# Designing a minibinder against an actinomycete HIT family hydrolase

The target is a histidine triad (HIT) family hydrolase from Actinomycetes, possibly a single domain of the protein. The binding site spans a short helix near its N-terminus, the loop and strand that follow, and the charged face of a helix near its C-terminus. The binder is a 92-residue miniprotein that meets this surface with helices 1 and 2.

Target sequence: MSSVFTKIIDGELPARFVYRDDKVAAFLSIEPIRYGHVLVVPVEEVDRWTDVEPATWTHLNDVAQHVGRAIIEVFGSARAGYLIAGFEVPHAHIHVFPADDMGGYNLADTIPADQTDPEKMDDAAERLRAALDMGDL

Starting binder: SLEEALERFARNFFKYQNEFVDFLARRTRKKIRKLRKKGEDVEEVKESFLKELKRIMKGIRKAKRKNEGFELFEELAEEFLERLEELMEEIQ

Computed backbone of the complex, before any changes:
């Protein structure tokens, strides 16, 4: 069975993409820590990040770094958080999100999907896409 | 109401799919412009774009099958698939 991320990557399920190429996809988390929380994901379905093909792993991190710069530019946070957990969805993914302190590193303390503001989600995706378009990915 | 929620689901689904495709097309055109500026071949970028559109078309057909009998979803899916076919023709 394909993961929920594979279904998003294949267009079977919707998501707010901010980047996509043949190896990597990046889209907003539907339960963000803060608006601007992005998941950076390999197109190939690999459960654990330690099993991702090395060239793909390198490209994943290149994309994650660009996403992190875009997050700081757009949201003005002190940092961009970088976190891999992988316990809920068996498809490798890097969390990249606006962070101002250690309290912002809490994947258990998110905005539930039914409480997110769709206009803020749309705005976040649009601004991140624009910032990434100015970069040279 | 349930009817209103289903309509919102279908319209948002294709809103996000159209936004994704818009982004992909813009990035593809940007890459093509850069390669042409360098005098370099663009066929690999075009082929990658076509491959991604075909992948999305397959996913939409799966989504359409899962929503069989939901007329609005089926109509929007057909409109979206026609748009993707037009984009595939235009890139060539």
């Amino acid at each position: 069975m394909s993961s929920v991320f594979t279904k998003i990557i294949d267009g079977e399920l919707p998501a707010r993409f901010v980047y996509r190429d043949d190896k990597v996809a990046a889209f907003l988390s539907i339960e963000p820590i803060r608006y601007g929380h992005v998941l950076v994901v390999p197109v190939e379905e690999v459960d654990r990040w330690t099993d991702v093909e090395p060239a793909t792993w390198t490209h994943l991190n290149d994309v994650a770094q660009h996403v992190g710069r875009a997050i700081i530019e757009v949201f003005g946070s002190a940092r961009a958080g970088y976190l891999i957990a992988g316990f809920e969805v068996p498809h490798a993914h890097i969390h990249v999100f606006p962070a101002d302190d250690m309290g912002g590193y809490n994947l258990a303390d998110t905005i539930p999907a039914d409480q997110t503001d769709p206009e803020k989600m749309d705005d976040a995706a649009e601004r991140l896409r624009a910032a990434l378009d100015m970069g040279d990915l | 109401s349930l009817e209103e929620a289903l309509e919102r689901f279908a319209r948002n689904f294709f809103k996000y799919q159209n936004e994704f495709v818009d982004f992909l097309a813009r990035r593809t055109r940007k890459k093509i412009r850069k390669l042409r500026k360098k005098g370099e071949d663009v066929e690999e970028v075009k082929e990658s774009f076509l491959k991604e559109l075909k992948r999305i078309m397959k996913g939409i057909r799966k989504a359409k099958r899962k929503n069989e009998g939901f007329e609005l979803f089926e109509e929007l899916a057909e409109e979206f698939l026609e748009r993707l076919e037009e984009l595939m023709e235009e890139i060539q």

All structures here are models, so read every effect on binding as computed rather than measured. Mutations are always in the binder, and each mutant is built on and compared with the current lead, initially the starting design.

## Helix 2

The first mutation is E52->R, replacing a glutamate that forms a salt bridge with target R20. It is predicted to destabilize the complex strongly. The new arginine lies against target R20 and hydrogen bonds to the backbone of target D21. That bond probably cannot make up for turning an attractive charge pair into a repulsive one.

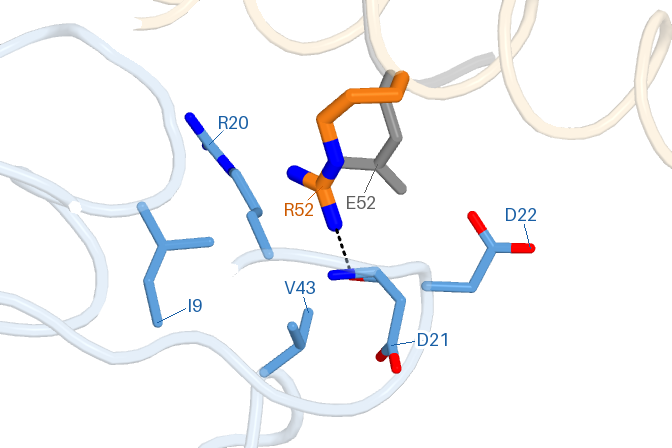
E52->R near target R20, D21 and D22, with the old side chain in gray, the new one in orange and target residues in blue. Dashes in these pictures mark polar contacts in a single prediction; only those that persist from model to model count as bonds in the text.

I60->R changes an isoleucine that only grazes target G11. This mutant ranks far lower. The arginine makes no more contact than the isoleucine did, so the local contacts explain little. A charged side chain may fit poorly where a hydrophobic one helped support the binder's helices.

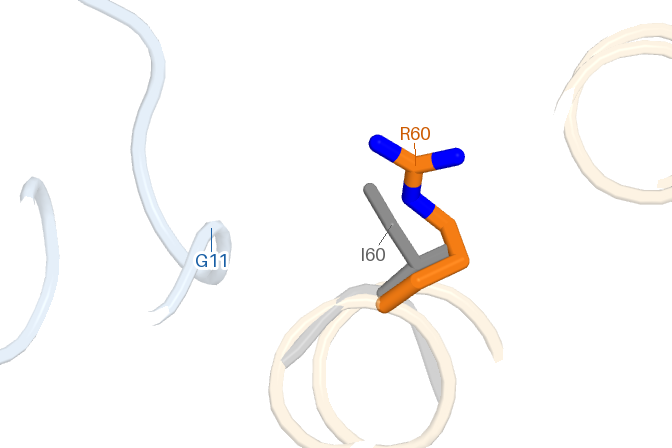
I60->R beside target G11.

## The middle of helix 1

In E19->V + K31->F, the glutamate starts out paired with target R129, while the lysine has no consistent partner on the target. The calculation heavily disfavors the combination and cannot place the binder reliably, so there are no new contacts to trust. Losing the salt bridge is a plausible cause, but the phenylalanine could also be responsible.

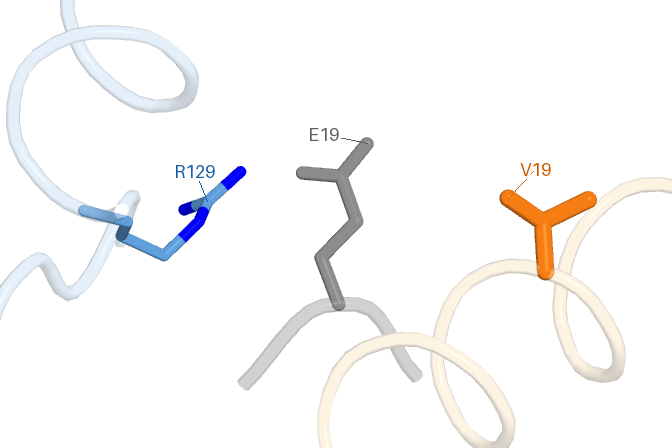
E19->V and target R129, with the mutant overlaid on the current lead's pose.

F9->Y + F20->Q alters two phenylalanines. Binder F9 makes no lasting target contact, whereas binder F20 rests against target F17 and R20. The pair is predicted to stabilize the complex, and this mutant becomes the current lead.

Binder Q20 keeps the contact with target F17 and adds a hydrogen bond to target R20. Helix 2 also gains contacts, including a backbone hydrogen bond from G59 to target D10. A flexible, neutral side chain may fit here better than a ring. Binder Y9 stays clear of the target, though an indirect contribution cannot be excluded.

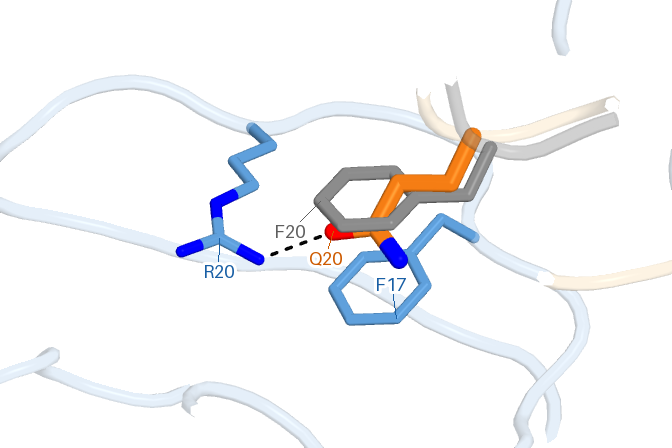
F20->Q with target F17 and R20.

L24->I swaps a leucine that brushes target R20 for its isomer. The ranking is essentially unchanged, and the lead keeps leucine. Isoleucine sits more closely against target R20, but small gains and losses elsewhere appear to cancel.

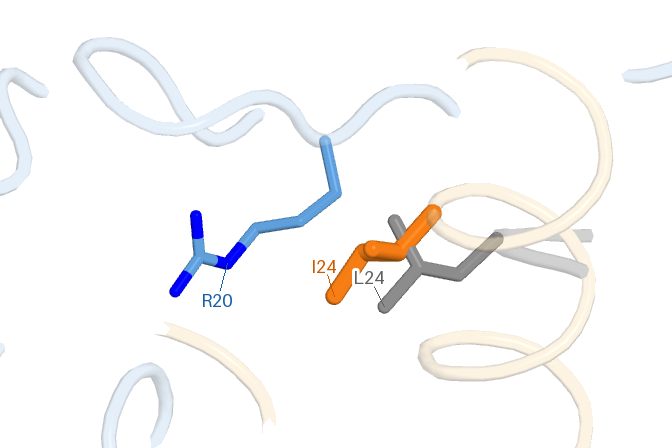
L24->I next to target R20.

## Along the target's I9 to P14 segment

Binder R55 lies against target I9 and D10, forming a salt bridge with D10 despite the nearby positive charge of target R20. With R55->Y, the design ranks much lower. Tyrosine still touches both I9 and D10 but cannot form the ion pair. Since the packing survives, the charge pairing is probably what matters, enough to outweigh any repulsion from target R20.

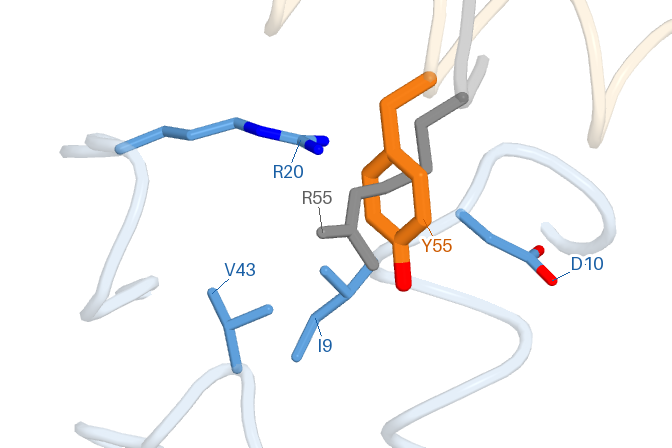
R55->Y among target I9, D10, R20 and V43.

Q17->N shortens a side chain that hydrogen bonds to the backbone of target G11. The calculation favors it, and N17 joins Y9 and Q20 in the current lead. Asparagine keeps the bond and also nestles against the glycine. Nearby, binder Y16 gains a hydrogen bond to target D122 as binder K15 loses its salt bridge there. Glycine leaves the backbone accessible, and the shorter amide likely reaches it with a snugger fit.

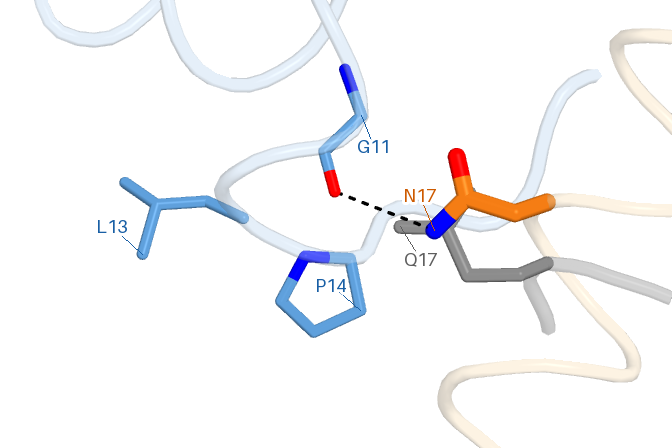
Q17->N facing target G11, L13 and P14.

Next comes K31->G + I56->V. In the current lead, K31 pairs with target D22, and I56 lightly touches target I9, D10, G11 and R20. A large destabilization of the complex is predicted. Binder G31 now makes a backbone hydrogen bond with target D10, and V56 ends up near target R129, which implies a different docking arrangement. Glycine may weaken the helix and valine may leave a gap, but their effects cannot be separated.

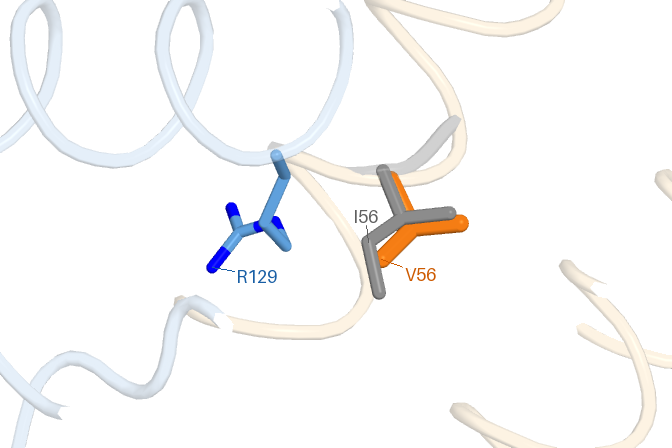
I56->V and target R129, with the earlier binder overlaid on the mutant's pose.

F13->L replaces a ring that covers target E12, L13 and P14. The mutant is disfavored by the calculation. Leucine touches the same residues, although the hydrogen bond from binder Y16 to target D122 is lost. A broad aromatic face probably covers this loop and its proline better than a smaller aliphatic group does.

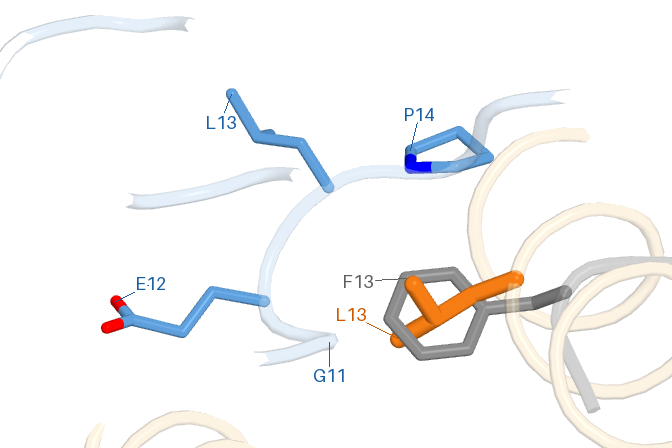
F13->L against target G11, E12, L13 and P14.

## Around target R16, R20 and R129

E19->K + Q20->K changes the glutamate paired with target R129 and the glutamine that touches target F17 and hydrogen bonds to target R20. This is predicted to destabilize the complex severely. Binder K19 hardly reaches target R129. Binder K20 finds the backbone of target I8 and I9 but sits close to the like charge of target R20, and binder N17 loses its hold on target G11. Both lysines are introduced next to arginines, so either could be at fault.

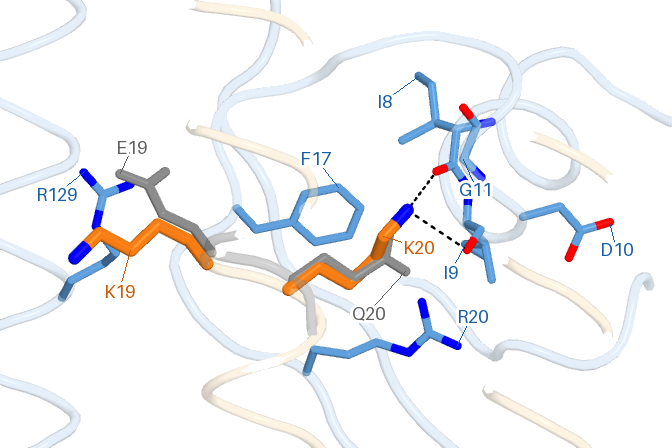
E19->K + Q20->K with target I8, I9, F17, R20 and R129.

For Y16->L + E52->N, the tyrosine originally touches target A15 and R16 and hydrogen bonds to target R16 and D122. The glutamate pairs with target R20 and touches target D22. The double mutant ranks lower. Binder L16 lies along target P14, A15 and R16 without hydrogen bonds, while N52 offers target R20 only a neutral hydrogen bond. Binder N17 again loses target G11. Weaker polar contacts may explain the drop, but neither mutation can be singled out.

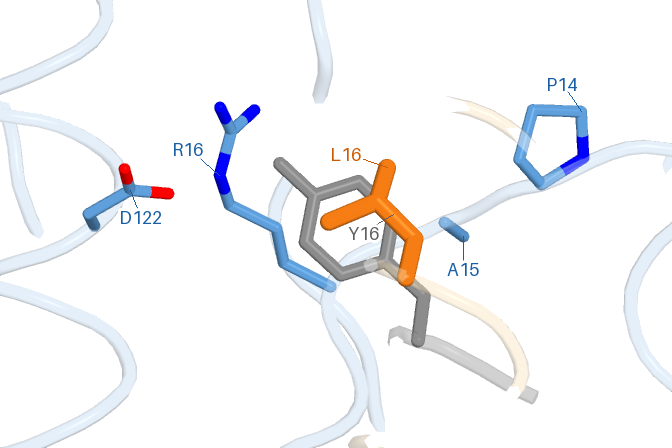
Y16->L near target P14, A15, R16 and D122.

L24->I is tested again, now that the lead carries N17 and the leucine touches both target R20 and D21. The calculation has no real preference, so leucine stays. Isoleucine keeps only the R20 contact, suggesting that the touch on D21 adds little.

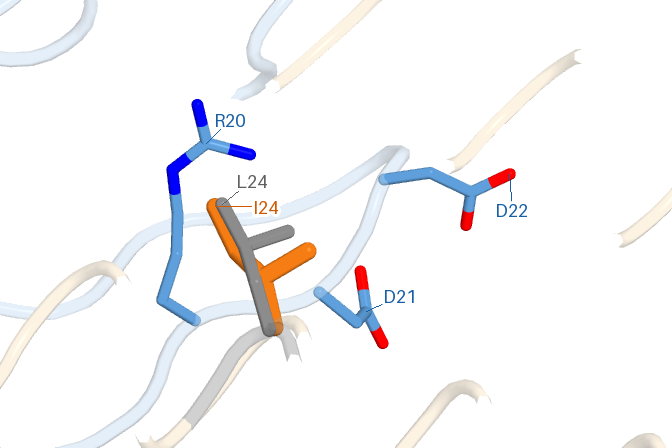
L24->I beside target R20, D21 and D22.

F23->Y + E52->K combines a change to the ring lying across target V18, Y19, R20 and R129 with a reversal of the charge paired with target R20. The calculation disfavors it. Binder Y23 loses target V18, and K52 forms a salt bridge with target D22 while lying against target R20. As with arginine, a positive charge at position 52 seems a poor neighbor for R20, though the added hydroxyl at position 23 may share the blame.

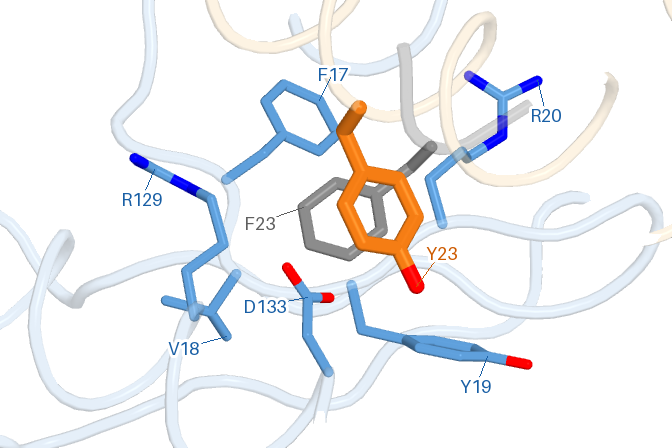
F23->Y with target F17, V18, Y19, R20, R129 and D133.

## The target's G11 loop and the adjoining strand

N17->Q + G59->A restores the longer amide at the target G11 backbone and adds a methyl group to a glycine that skims target D10, G11 and E12. The result ranks far below the current lead. Binder Q17 still bonds to G11 and A59 makes only light contact, but binder K62 and K66 both lose target E12. Undoing the asparagine likely accounts for part of the drop, and alanine may also hinder helix 2 from approaching the loop.

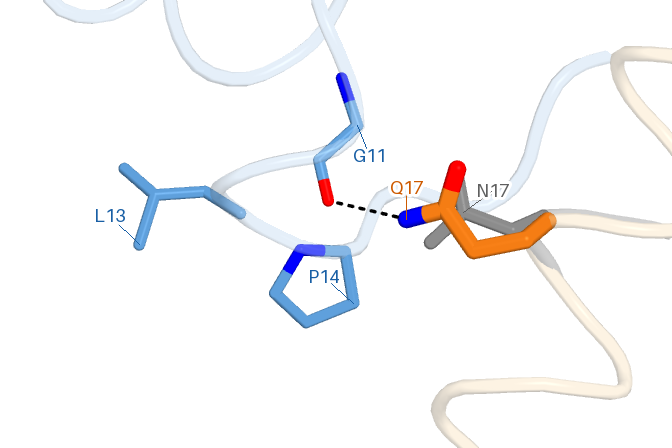
N17->Q at target G11, L13 and P14.

L24->A + E52->K trims the leucine touching target R20 and D21 and again replaces the glutamate paired with R20. The complex is predicted to be much less stable. Alanine no longer reaches the target, K52 pairs with target D22, and the binder shifts, losing contacts made by its K30, K31 and S48. The drop is larger than for the other K52 mutant, hinting that bulk at position 24 helps seat the binder.

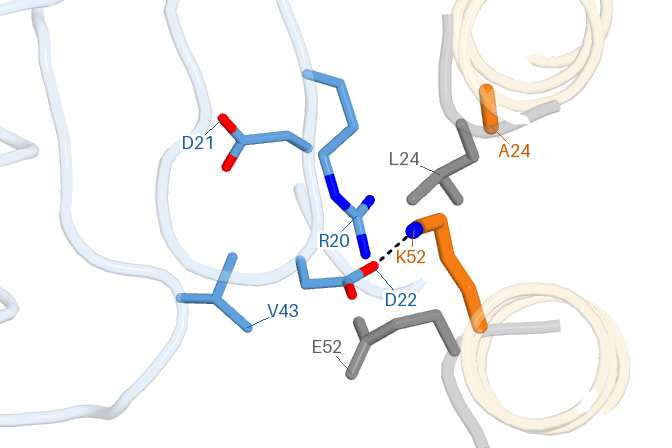
L24->A + E52->K around target R20, D21, D22 and V43.

F23->I + E52->M puts aliphatic side chains in place of the ring on target V18, Y19, R20 and R129 and the glutamate contacting target R20 and D22. This mutant ranks higher, and both mutations enter the current lead.

Binder I23 keeps all of the ring's partners and adds target F17. Binder M52 gives up the salt bridge and settles against target D22 and V43. Better nonpolar packing is the likely reason, although the credit cannot be divided. The salt bridge at position 52 is evidently dispensable in this setting, so the earlier arginine result may owe much to repulsion.

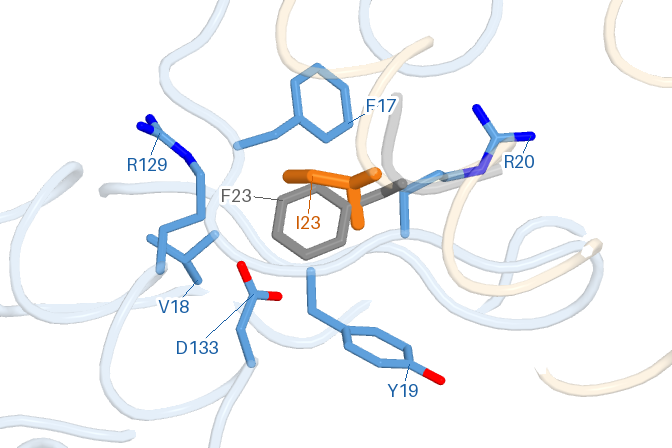
F23->I among target F17, V18, Y19, R20 and R129.

## Where helix 1 meets target P14 to R20

Y16->R replaces the tyrosine that touches target A15 and hydrogen bonds to target R16 and D122. The mutant ranks level with the current lead and is not kept. The new arginine lies along target P14, A15 and R16 and forms a salt bridge with target D122. Repulsion from target R16 probably offsets that gain.

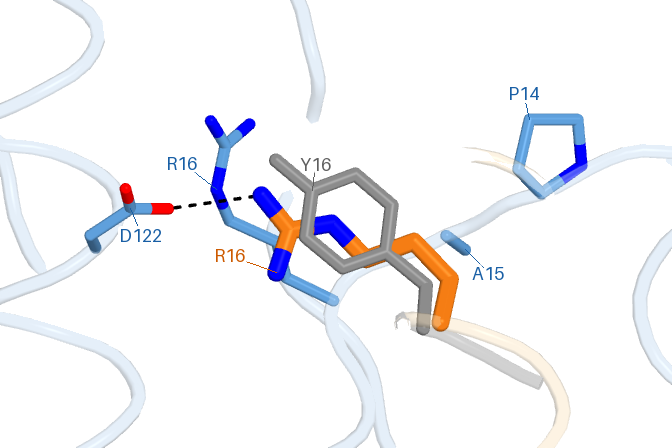
Y16->R with target P14, A15, R16 and D122.

Y16->Q puts a neutral amide in place of the same tyrosine and its two hydrogen bond partners. No appreciable change in stability is predicted, so tyrosine remains. Glutamine covers target P14, A15 and R16 and bonds to the backbone of A15. This position apparently accepts several polar side chains, and the ring itself is not essential.

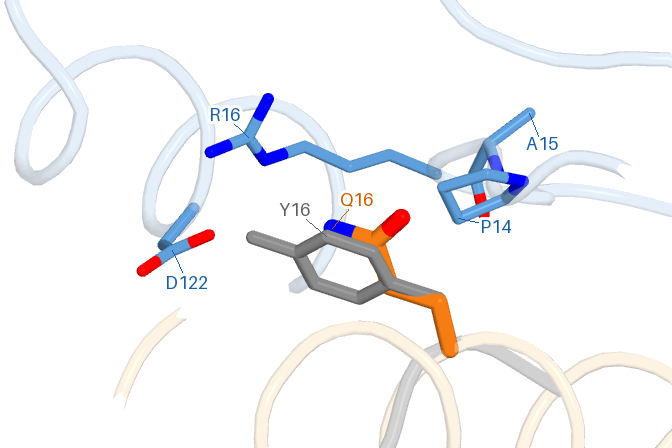
Y16->Q with target P14, A15, R16 and D122.

Q20->M changes the glutamine that rests against target F17 and R20 and hydrogen bonds to R20. The calculation treats it as a tie, and the lead retains glutamine. Methionine touches both residues without the hydrogen bond, suggesting that a flexible, uncharged side chain of this size matters more than the bond itself.

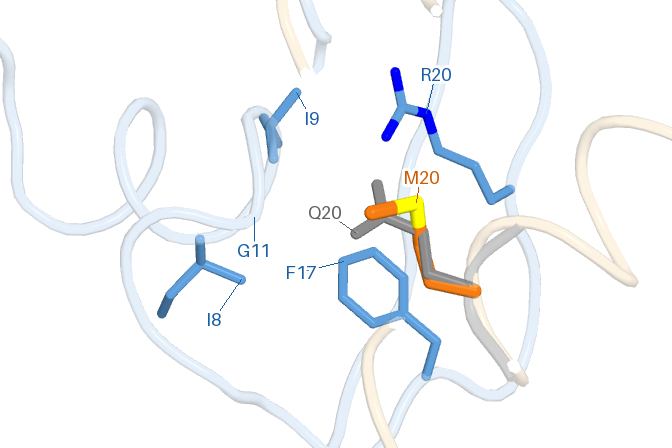
Q20->M near target F17 and R20.

## The whole interface

The best design overall carries F9->Y + Q17->N + F20->Q + F23->I + E52->M. It ranks far higher than the starting binder, and its interface is predicted with confidence.

Final binder: SLEEALERYARNFFKYNNEQVDILARRTRKKIRKLRKKGEDVEEVKESFLKMLKRIMKGIRKAKRKNEGFELFEELAEEFLERLEELMEEIQ

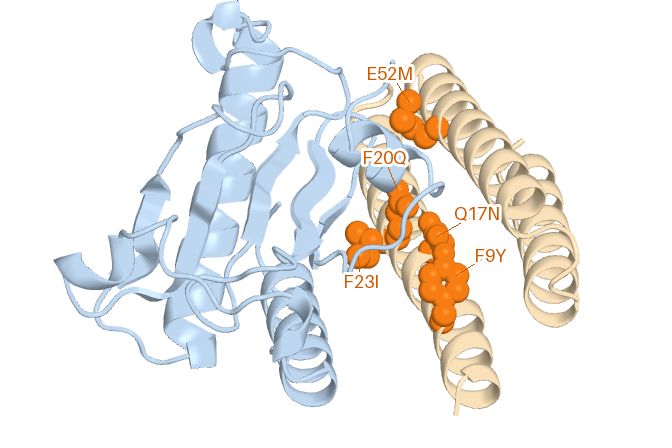
The final complex, with the target in pale blue, the binder in pale orange and side chains that differ from the start as orange spheres.

The predictions favor a binder that fits closely along the target's G11 to R20 segment. On helix 1, that means an aromatic ring at position 13 over target P14 and a short amide at 17 for the G11 backbone. Position 20 suits a flexible, neutral residue against target F17 and R20, and position 24 accepts leucine or isoleucine. Position 16 is permissive, taking tyrosine, arginine or glutamine. Isoleucine at 23 against the target's strand and methionine at 52 toward target V43 are favored as a pair.

Around this core, the calculations favor keeping binder R55 paired with target D10, and isoleucine rather than arginine at 60. They also support keeping E19 opposite target R129 and leaving I56 and G59 alone, although that evidence comes only from double mutants. The main thing to avoid is adding positive charge beside target R20: every mutant with lysine or arginine at binder position 20 or 52 ranks lower, even when the new side chain finds another partner.